The target is an amino acid biosynthesis protein from Lactobacillaceae.

Target sequence: MMPSTSSTQAKPHMNHPKIHTLGPDTTDSSAAADYYRRHYDSQATIQLHGSYEAILKQLSDYDGDYLLMPTAFQSRQLQESWGDIHYCLLDHLELVTSYTTQLDDLILVENPAADNQVGYTHAATAKLLAQVLPGVVVRTAVSKYQAYQHYLKEQARYVLTNSKNLDLQANETILKTWRPKMVWCLYAIH

Starting binder: SFVQQFLDYYGSKDYDDIEEAEEPLDMIEYYQEEGGFSSEIMEELFELADMLEERIEELEEAQ

Computed backbone of the complex, before any changes:
Amino acid sequence: MMPSTSSTQAKPHMNHPKIHTLGPDTTDSSAAADYYRRHYDSQATIQLHGSYEAILKQLSDYDGDYLLMPTAFQSRQLQESWGDIHYCLLDHLELVTSYTTQLDDLILVENPAADNQVGYTHAATAKLLAQVLPGVVVRTAVSKYQAYQHYLKEQARYVLTNSKNLDLQANETILKTWRPKMVWCLYAIH
Amino acid sequence: SFVQQFLDYYGSKDYDDIEEAEEPLDMIEYYQEEGGFSSEIMEELFELADMLEERIEELEEAQ
Repeated sequence: MMPSTSSTQAKPHMNHPKIHTLGPDTTDSSAAADYYRRHYDSQATIQLHGSYEAILKQLSDYDGDYLLMPTAFQSRQLQESWGDIHYCLLDHLELVTSYTTQLDDLILVENPAADNQVGYTHAATAKLLAQVLPGVVVRTAVSKYQAYQHYLKEQARYVLTNSKNLDLQANETILKTWRPKMVWCLYAIH
Repeated sequence: SFVQQFLDYYGSKDYDDIEEAEEPLDMIEYYQEEGGFSSEIMEELFELADMLEERIEELEEAQ
């Protein structure tokens, strides 16, 4: 945000407006904020938080700053999706722009030595798994990482997970790879 | 570290209803999807998530 005249300055002693998003600096959110800085606003300052929920609960503290949020946002704690936030906070969040970034690969892995038809994945990808493997017994986990751990520990036949989680063994095969993108929304906070 | 404090707090709680058991899951998912922690912390995250998943199933069966 840039003041149009000297009389429109927001607060005394304020730093440059910040982009608030999810940390730590290894997150997709942090990478998306850095992408925005590199391609659209080299003066942008990024502030990382432990959760989107923490940002949203303190939104009034960030008046004049920005929120960067993915459209896949879903909160069990708040019982709200990105769409809920988008409409419920129209008076406080002004959509400035949106853009895409590449996410980590989503991969379907088979352990053919398993003598079951169990497939692990996250709830958000459970329907995709069922669609690709008719007849699979779908089990869900809290994350794609957790699903991979269950797959290993329970010796399940399939897992649908991110490539960064995978330590592919010699007997395992990758049946399919998707290269999903994420849509990011940048909001001005009022 | 924040993740160790998170694990210490939620690892010592009793979970009496589904809302309480679901409270830490969003943060666990964030930590697990981002990764980059020590193998010890990643194992603790797995074990906490596994316990919560089981506890939620128990609570759902009791309703």

All structures and binding outcomes here are predicted, not measured.

The first variant, L25V, makes the modelled interaction much weaker. In the parent sequence (the best design so far), L25 on helix 2 rests against the target's R76 and V142. With valine, the binder has no reliable placement. The shorter, branched side chain probably cannot reach those residues, and it is also less suited to a helix.

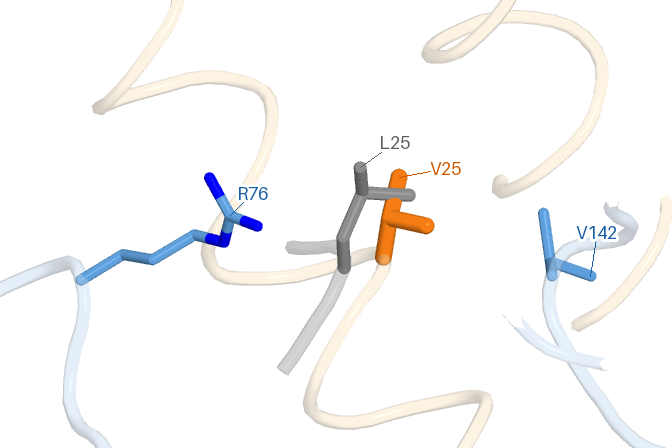
L25V beside target R76 and V142, with the old side chain in gray, the new one in orange and target residues in blue. In every panel, a dashed line is a polar contact in that particular model; some don't hold up in repeat predictions, and the text doesn't count them.

F46E is strongly disfavored by the calculation. F46 on helix 3 lies against target Q146, Q149 and K153, and its backbone hydrogen-bonds to Q146. Glutamate might seem a good partner for that lysine, but no convincing complex forms. These long polar side chains may serve mainly as a surface for the ring to cover.

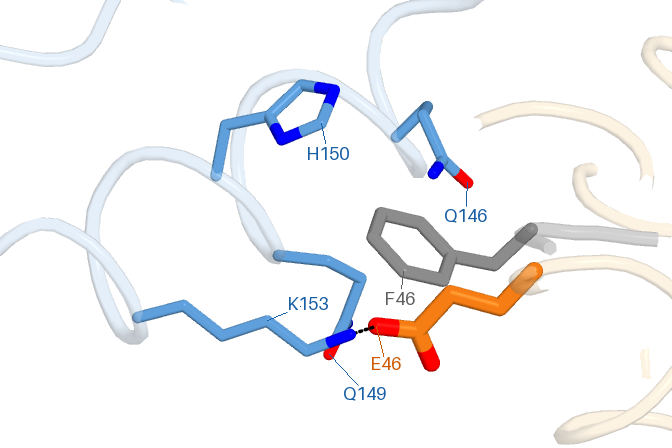
F46E with target Q146, Q149, H150 and K153.

E29Y+Y30L+E34Y is far inferior by the score. Along helix 2 of the parent sequence, E29 forms a salt bridge with target R76, Y30 hydrogen-bonds to target E53, and E34 to the backbone of target T27 and D28. All three bonding groups are replaced at once and the binder's position becomes uncertain, so no single change can be blamed.

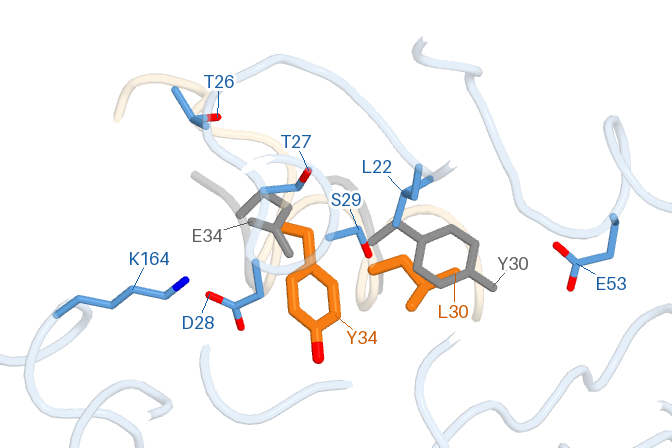
E34Y and Y30L, overlaid on the earlier pose, near target L22, T27, D28 and E53.

With L25E, the modelled interaction gets much weaker. A salt bridge to target R76 looks possible, yet the binder fails to dock reliably. Together with the valine result, this suggests that the patch formed by target R76 and V142 prefers a side chain both nonpolar and long enough.

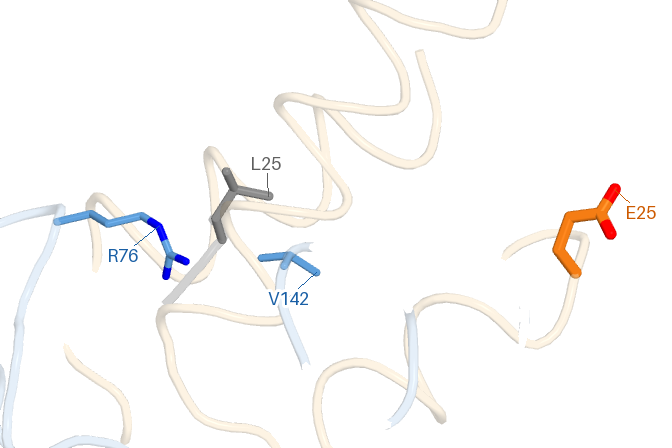
L25E, overlaid on the earlier pose, beside target R76 and V142.

The calculation strongly disfavors Q32M. Q32 on helix 2 hydrogen-bonds to target S143 and Q146 while leaning on Y145. Methionine is similar in size but lacks the amide, and it gives no dependable complex, so the hydrogen bonds probably matter more than filling the space.

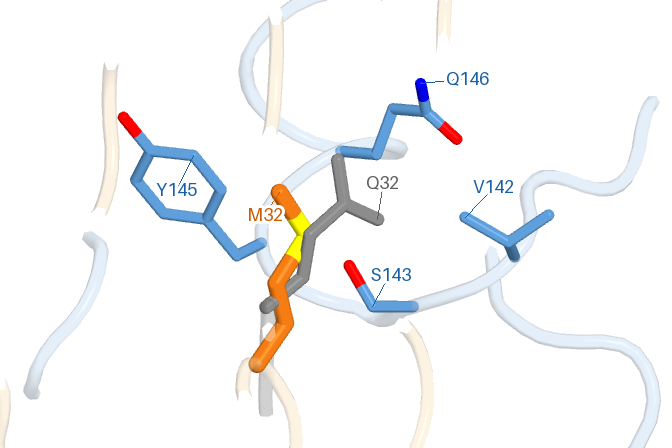
Q32M among target V142, S143, Y145 and Q146.

E22P+M27G+E34H comes out far inferior by the score. In the parent sequence, E22 only grazes target R76, M27 covers target G50 and S51, and E34 bonds to the target backbone. The variant has no trustworthy pose. Proline and glycine could both destabilize helix 2, and histidine may not reproduce the glutamate's bonds, but these effects cannot be separated.

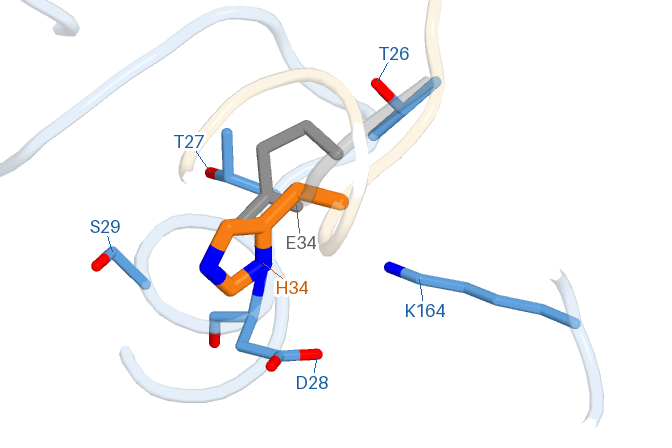
E34H, overlaid on the earlier pose, near target T26, T27, D28 and S29.

E29L greatly weakens the modelled interaction. The binder's E29 pairs with target R76 and both touches and hydrogen-bonds to target H122. Leucine suits a helix but can make neither polar contact, which is the likely reason the binder no longer finds a clear position.

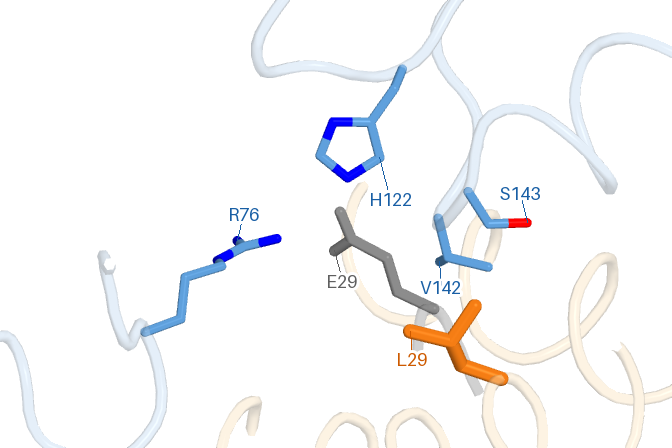
E29L with target R76, H122, V142 and S143.

D26E is heavily disfavored by the calculation. D26 on helix 2 hydrogen-bonds to target S75 and the backbone of R76 and Q77, and forms a salt bridge with R76. Glutamate keeps the charge, yet the docking becomes uncertain. One extra methylene probably pushes the carboxylate out of this closely fitted network.

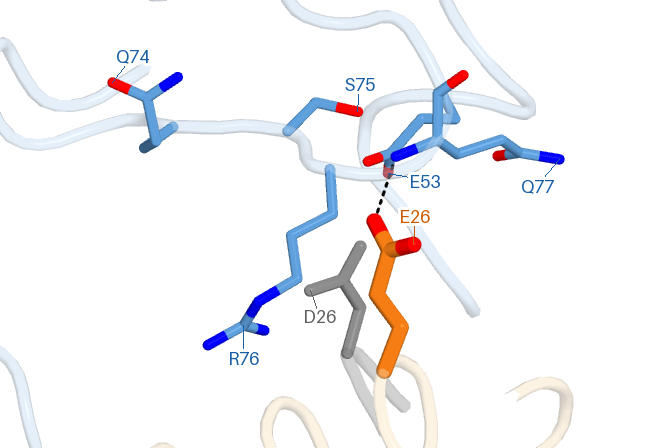
D26E beside target E53, S75, R76 and Q77.

By the score, D26M+F46R+D50N is far inferior. It removes the binder's D26 network and replaces the F46 ring with a positive charge near target K153, while the binder's D50 only brushes target Q146 and H150 to begin with. No reliable complex emerges. The first two changes are the likelier causes, though neither is isolated here.

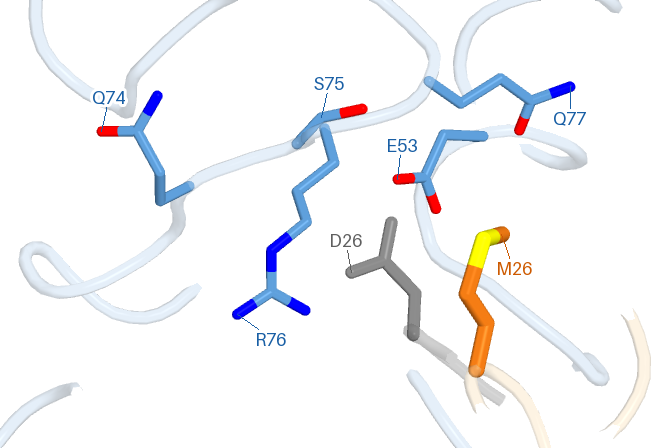
D26M near target E53, S75, R76 and Q77.

F2M makes the modelled interaction much stronger, and it joins the parent sequence. Neither residue at this helix 1 position keeps steady contact with the target. Elsewhere, the binder's Y30 gains packing against target E53 and its E34 against target P24, while its E29 and E33 lose some contacts. These small rearrangements do not explain so large a gain.

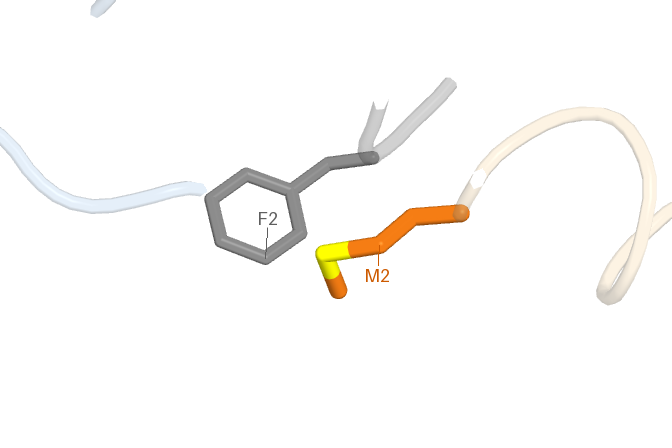
F2M, with no target residue close enough to be drawn.

Against the new parent sequence, E34I is strongly disfavored by the calculation. Here the binder's E34 touches target P24, and its backbone hydrogen-bonds to target T26. Isoleucine only skims both, and the binder's L25 and D26 lose contacts around target R76. A branched nonpolar residue seems to fit poorly and unsettle the rest of helix 2.

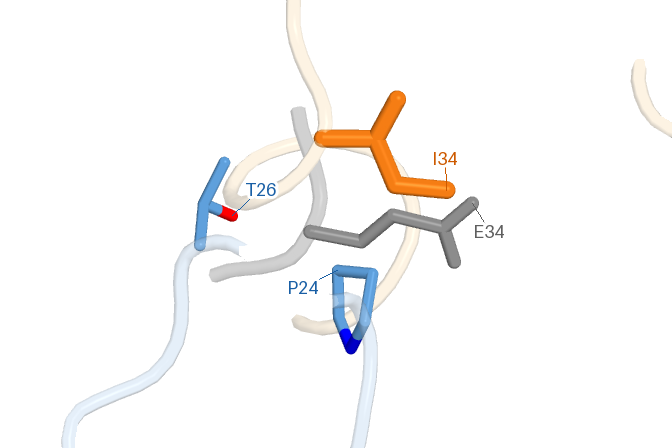
E34I next to target P24 and T26.

D26E, now on the F2M background, is far inferior by the score. This time there is a pose to inspect: the glutamate leaves target S75, R76 and Q77 for S51, and stays near the like charge of target E53. The binder's E29 also loses its salt bridge to target R76. This supports the idea that aspartate's length matters.

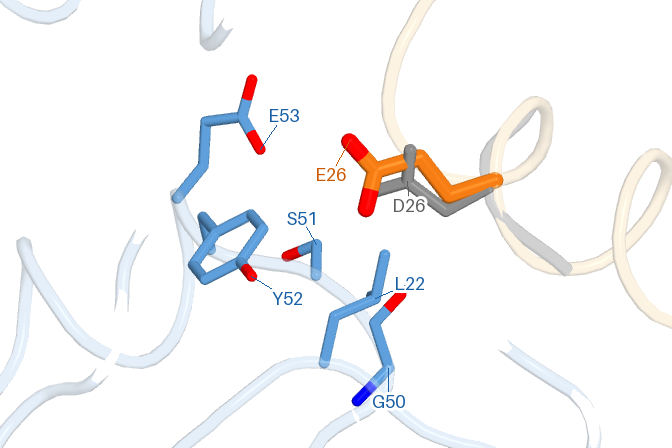
D26E near target S51, Y52 and E53, with the old binder overlaid on the new pose.

Y30Q leaves the modelled interaction about as strong as before, and it is not kept. The binder's Y30 lies against target L22, S51, Y52 and E53. Glutamine gives up that packing but retains the hydrogen bond to E53 and adds one to the Y52 backbone. The binder also shifts, bringing its M2 onto target G23, P24 and H49. The ring appears dispensable, perhaps because the new contacts compensate.

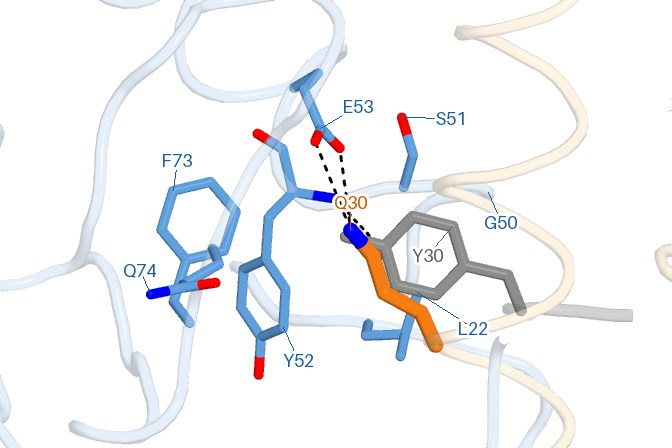
Y30Q among target L22, S51, Y52 and E53.

The modelled interaction gets much weaker with D26L. The binder moves, and leucine settles against target L22 and P24, away from the aspartate's partners. The binder's L25 and E29 both lose hold of target R76. Any relief from repulsion with target E53 is apparently outweighed by losing the polar anchor.

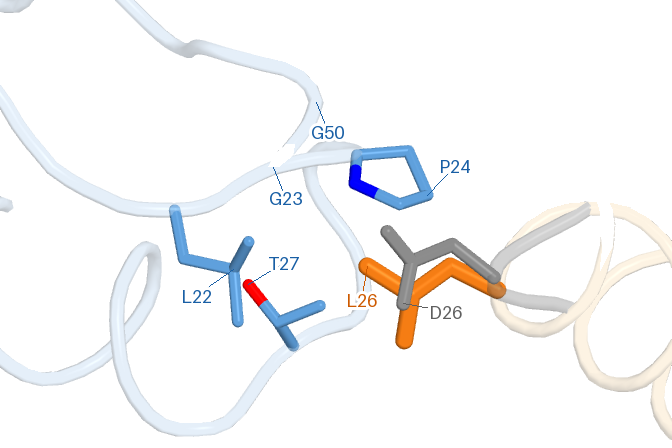
D26L near target L22, G23 and P24, with the old binder overlaid on the new pose.

G36T is favored by the calculation and is carried forward. G36, in the loop after helix 2, has no lasting target contact, whereas T36 hydrogen-bonds through its backbone to target T26. The pose shifts, and the binder's M2 meets target G23, P24 and L48. Threonine may help by restraining the loop in a shape suited to backbone pairing. M2 gains similar contacts in Y30Q without a net benefit, so those alone may not account for the result.

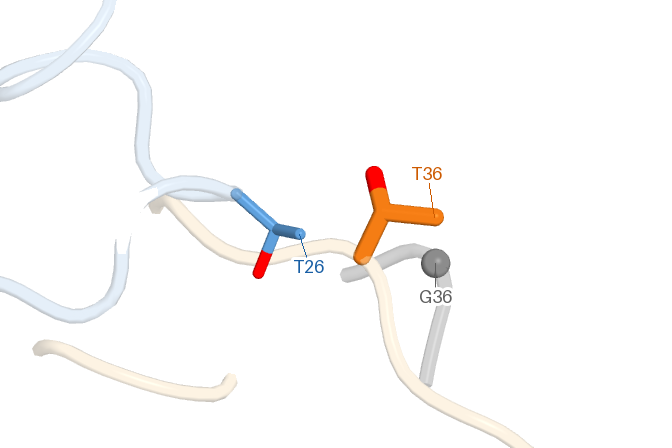
G36T beside target T26, with the old binder overlaid on the new pose.

Q5E+Y30K+D50E is superior by the score and becomes the parent sequence. The binder's K30 keeps the tyrosine's contact with target L22 and its bond to the Q74 backbone, and trades contacts with S51, Y52 and E53 for F73. On helix 3, the longer E50 hydrogen-bonds to target H150, which aspartate hardly reaches. Position 5 on helix 1 has no steady target contact before or after. Both K30 and E50 are plausible contributors, but the gain belongs to the three changes together.

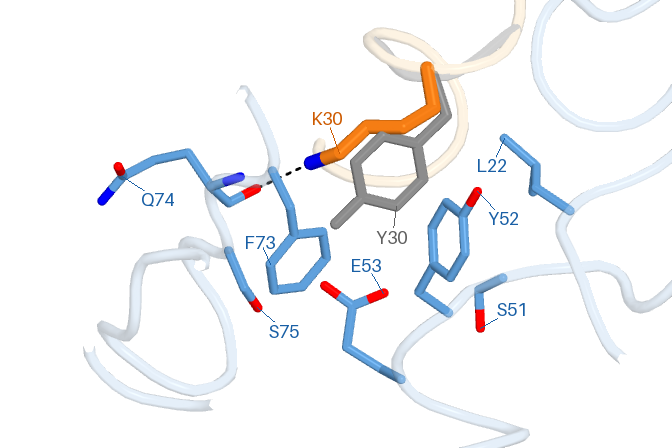
Y30K with target L22, E53, F73 and Q74.

Q32I+E33Y+E50H makes the modelled interaction far weaker. In the parent sequence, Q32 bonds to target S143 and Q146, E33 forms a salt bridge with target K144 and bonds to its backbone, and E50 bonds to target H150. The variant cannot be placed with confidence. Losing these polar contacts is the likely cause, though each change's share is unknown.

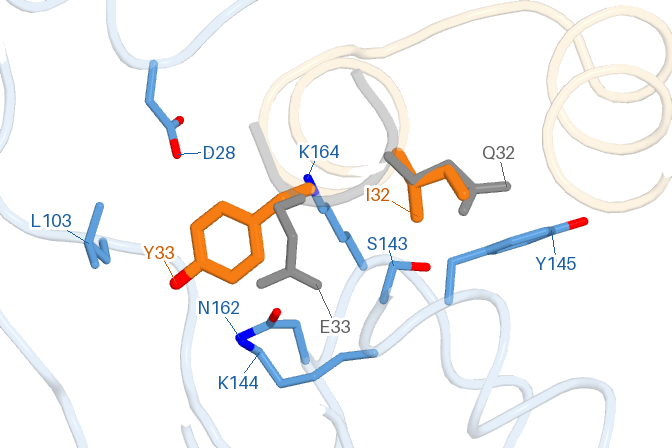
E33Y and Q32I, overlaid on the earlier pose, near target S143, K144, Y145 and K164.

The best design overall carries F2M+Q5E+Y30K+G36T+D50E. It is far superior to the start by the score, and its interface is confidently predicted.

Final binder: SMVQEFLDYYGSKDYDDIEEAEEPLDMIEKYQEEGTFSSEIMEELFELAEMLEERIEELEEAQ

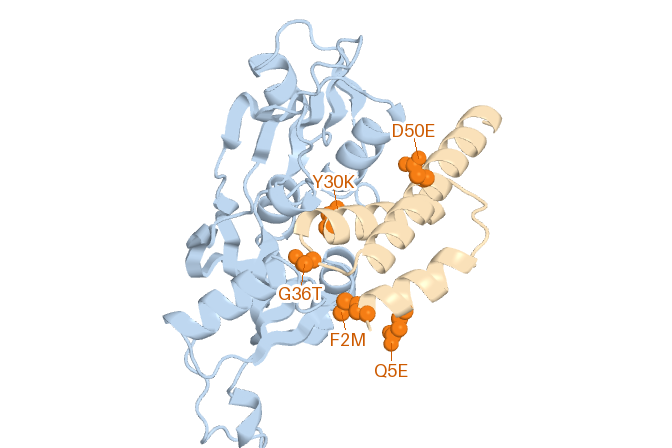
The whole final complex, with the target in pale blue, the binder in pale orange and side chains that differ from the start as orange spheres.

For this target, the predictions favor a binder whose helix 2 makes closely fitted polar contacts. That means a short aspartate at 26 for target S75 to Q77, glutamate at 29 for target R76 and H122, and glutamine at 32 for target S143 and Q146. Glutamates at 33 and 34 also look worth keeping, although 33 is never changed alone. Nonpolar support comes from leucine at 25, against target R76 and V142, and phenylalanine at 46, across target Q146, Q149 and K153.

Binder position 30 is more tolerant, accepting tyrosine, glutamine or lysine, all able to donate a hydrogen bond. The calculation also favors methionine at 2 and threonine at 36, which end up beside target P24 and T26 respectively, and it favors lysine at 30 with glutamates at 5 and 50 as a set. The predictions argue against making the polar anchors hydrophobic, putting a negative charge at 25 or 46, shortening L25 or lengthening D26.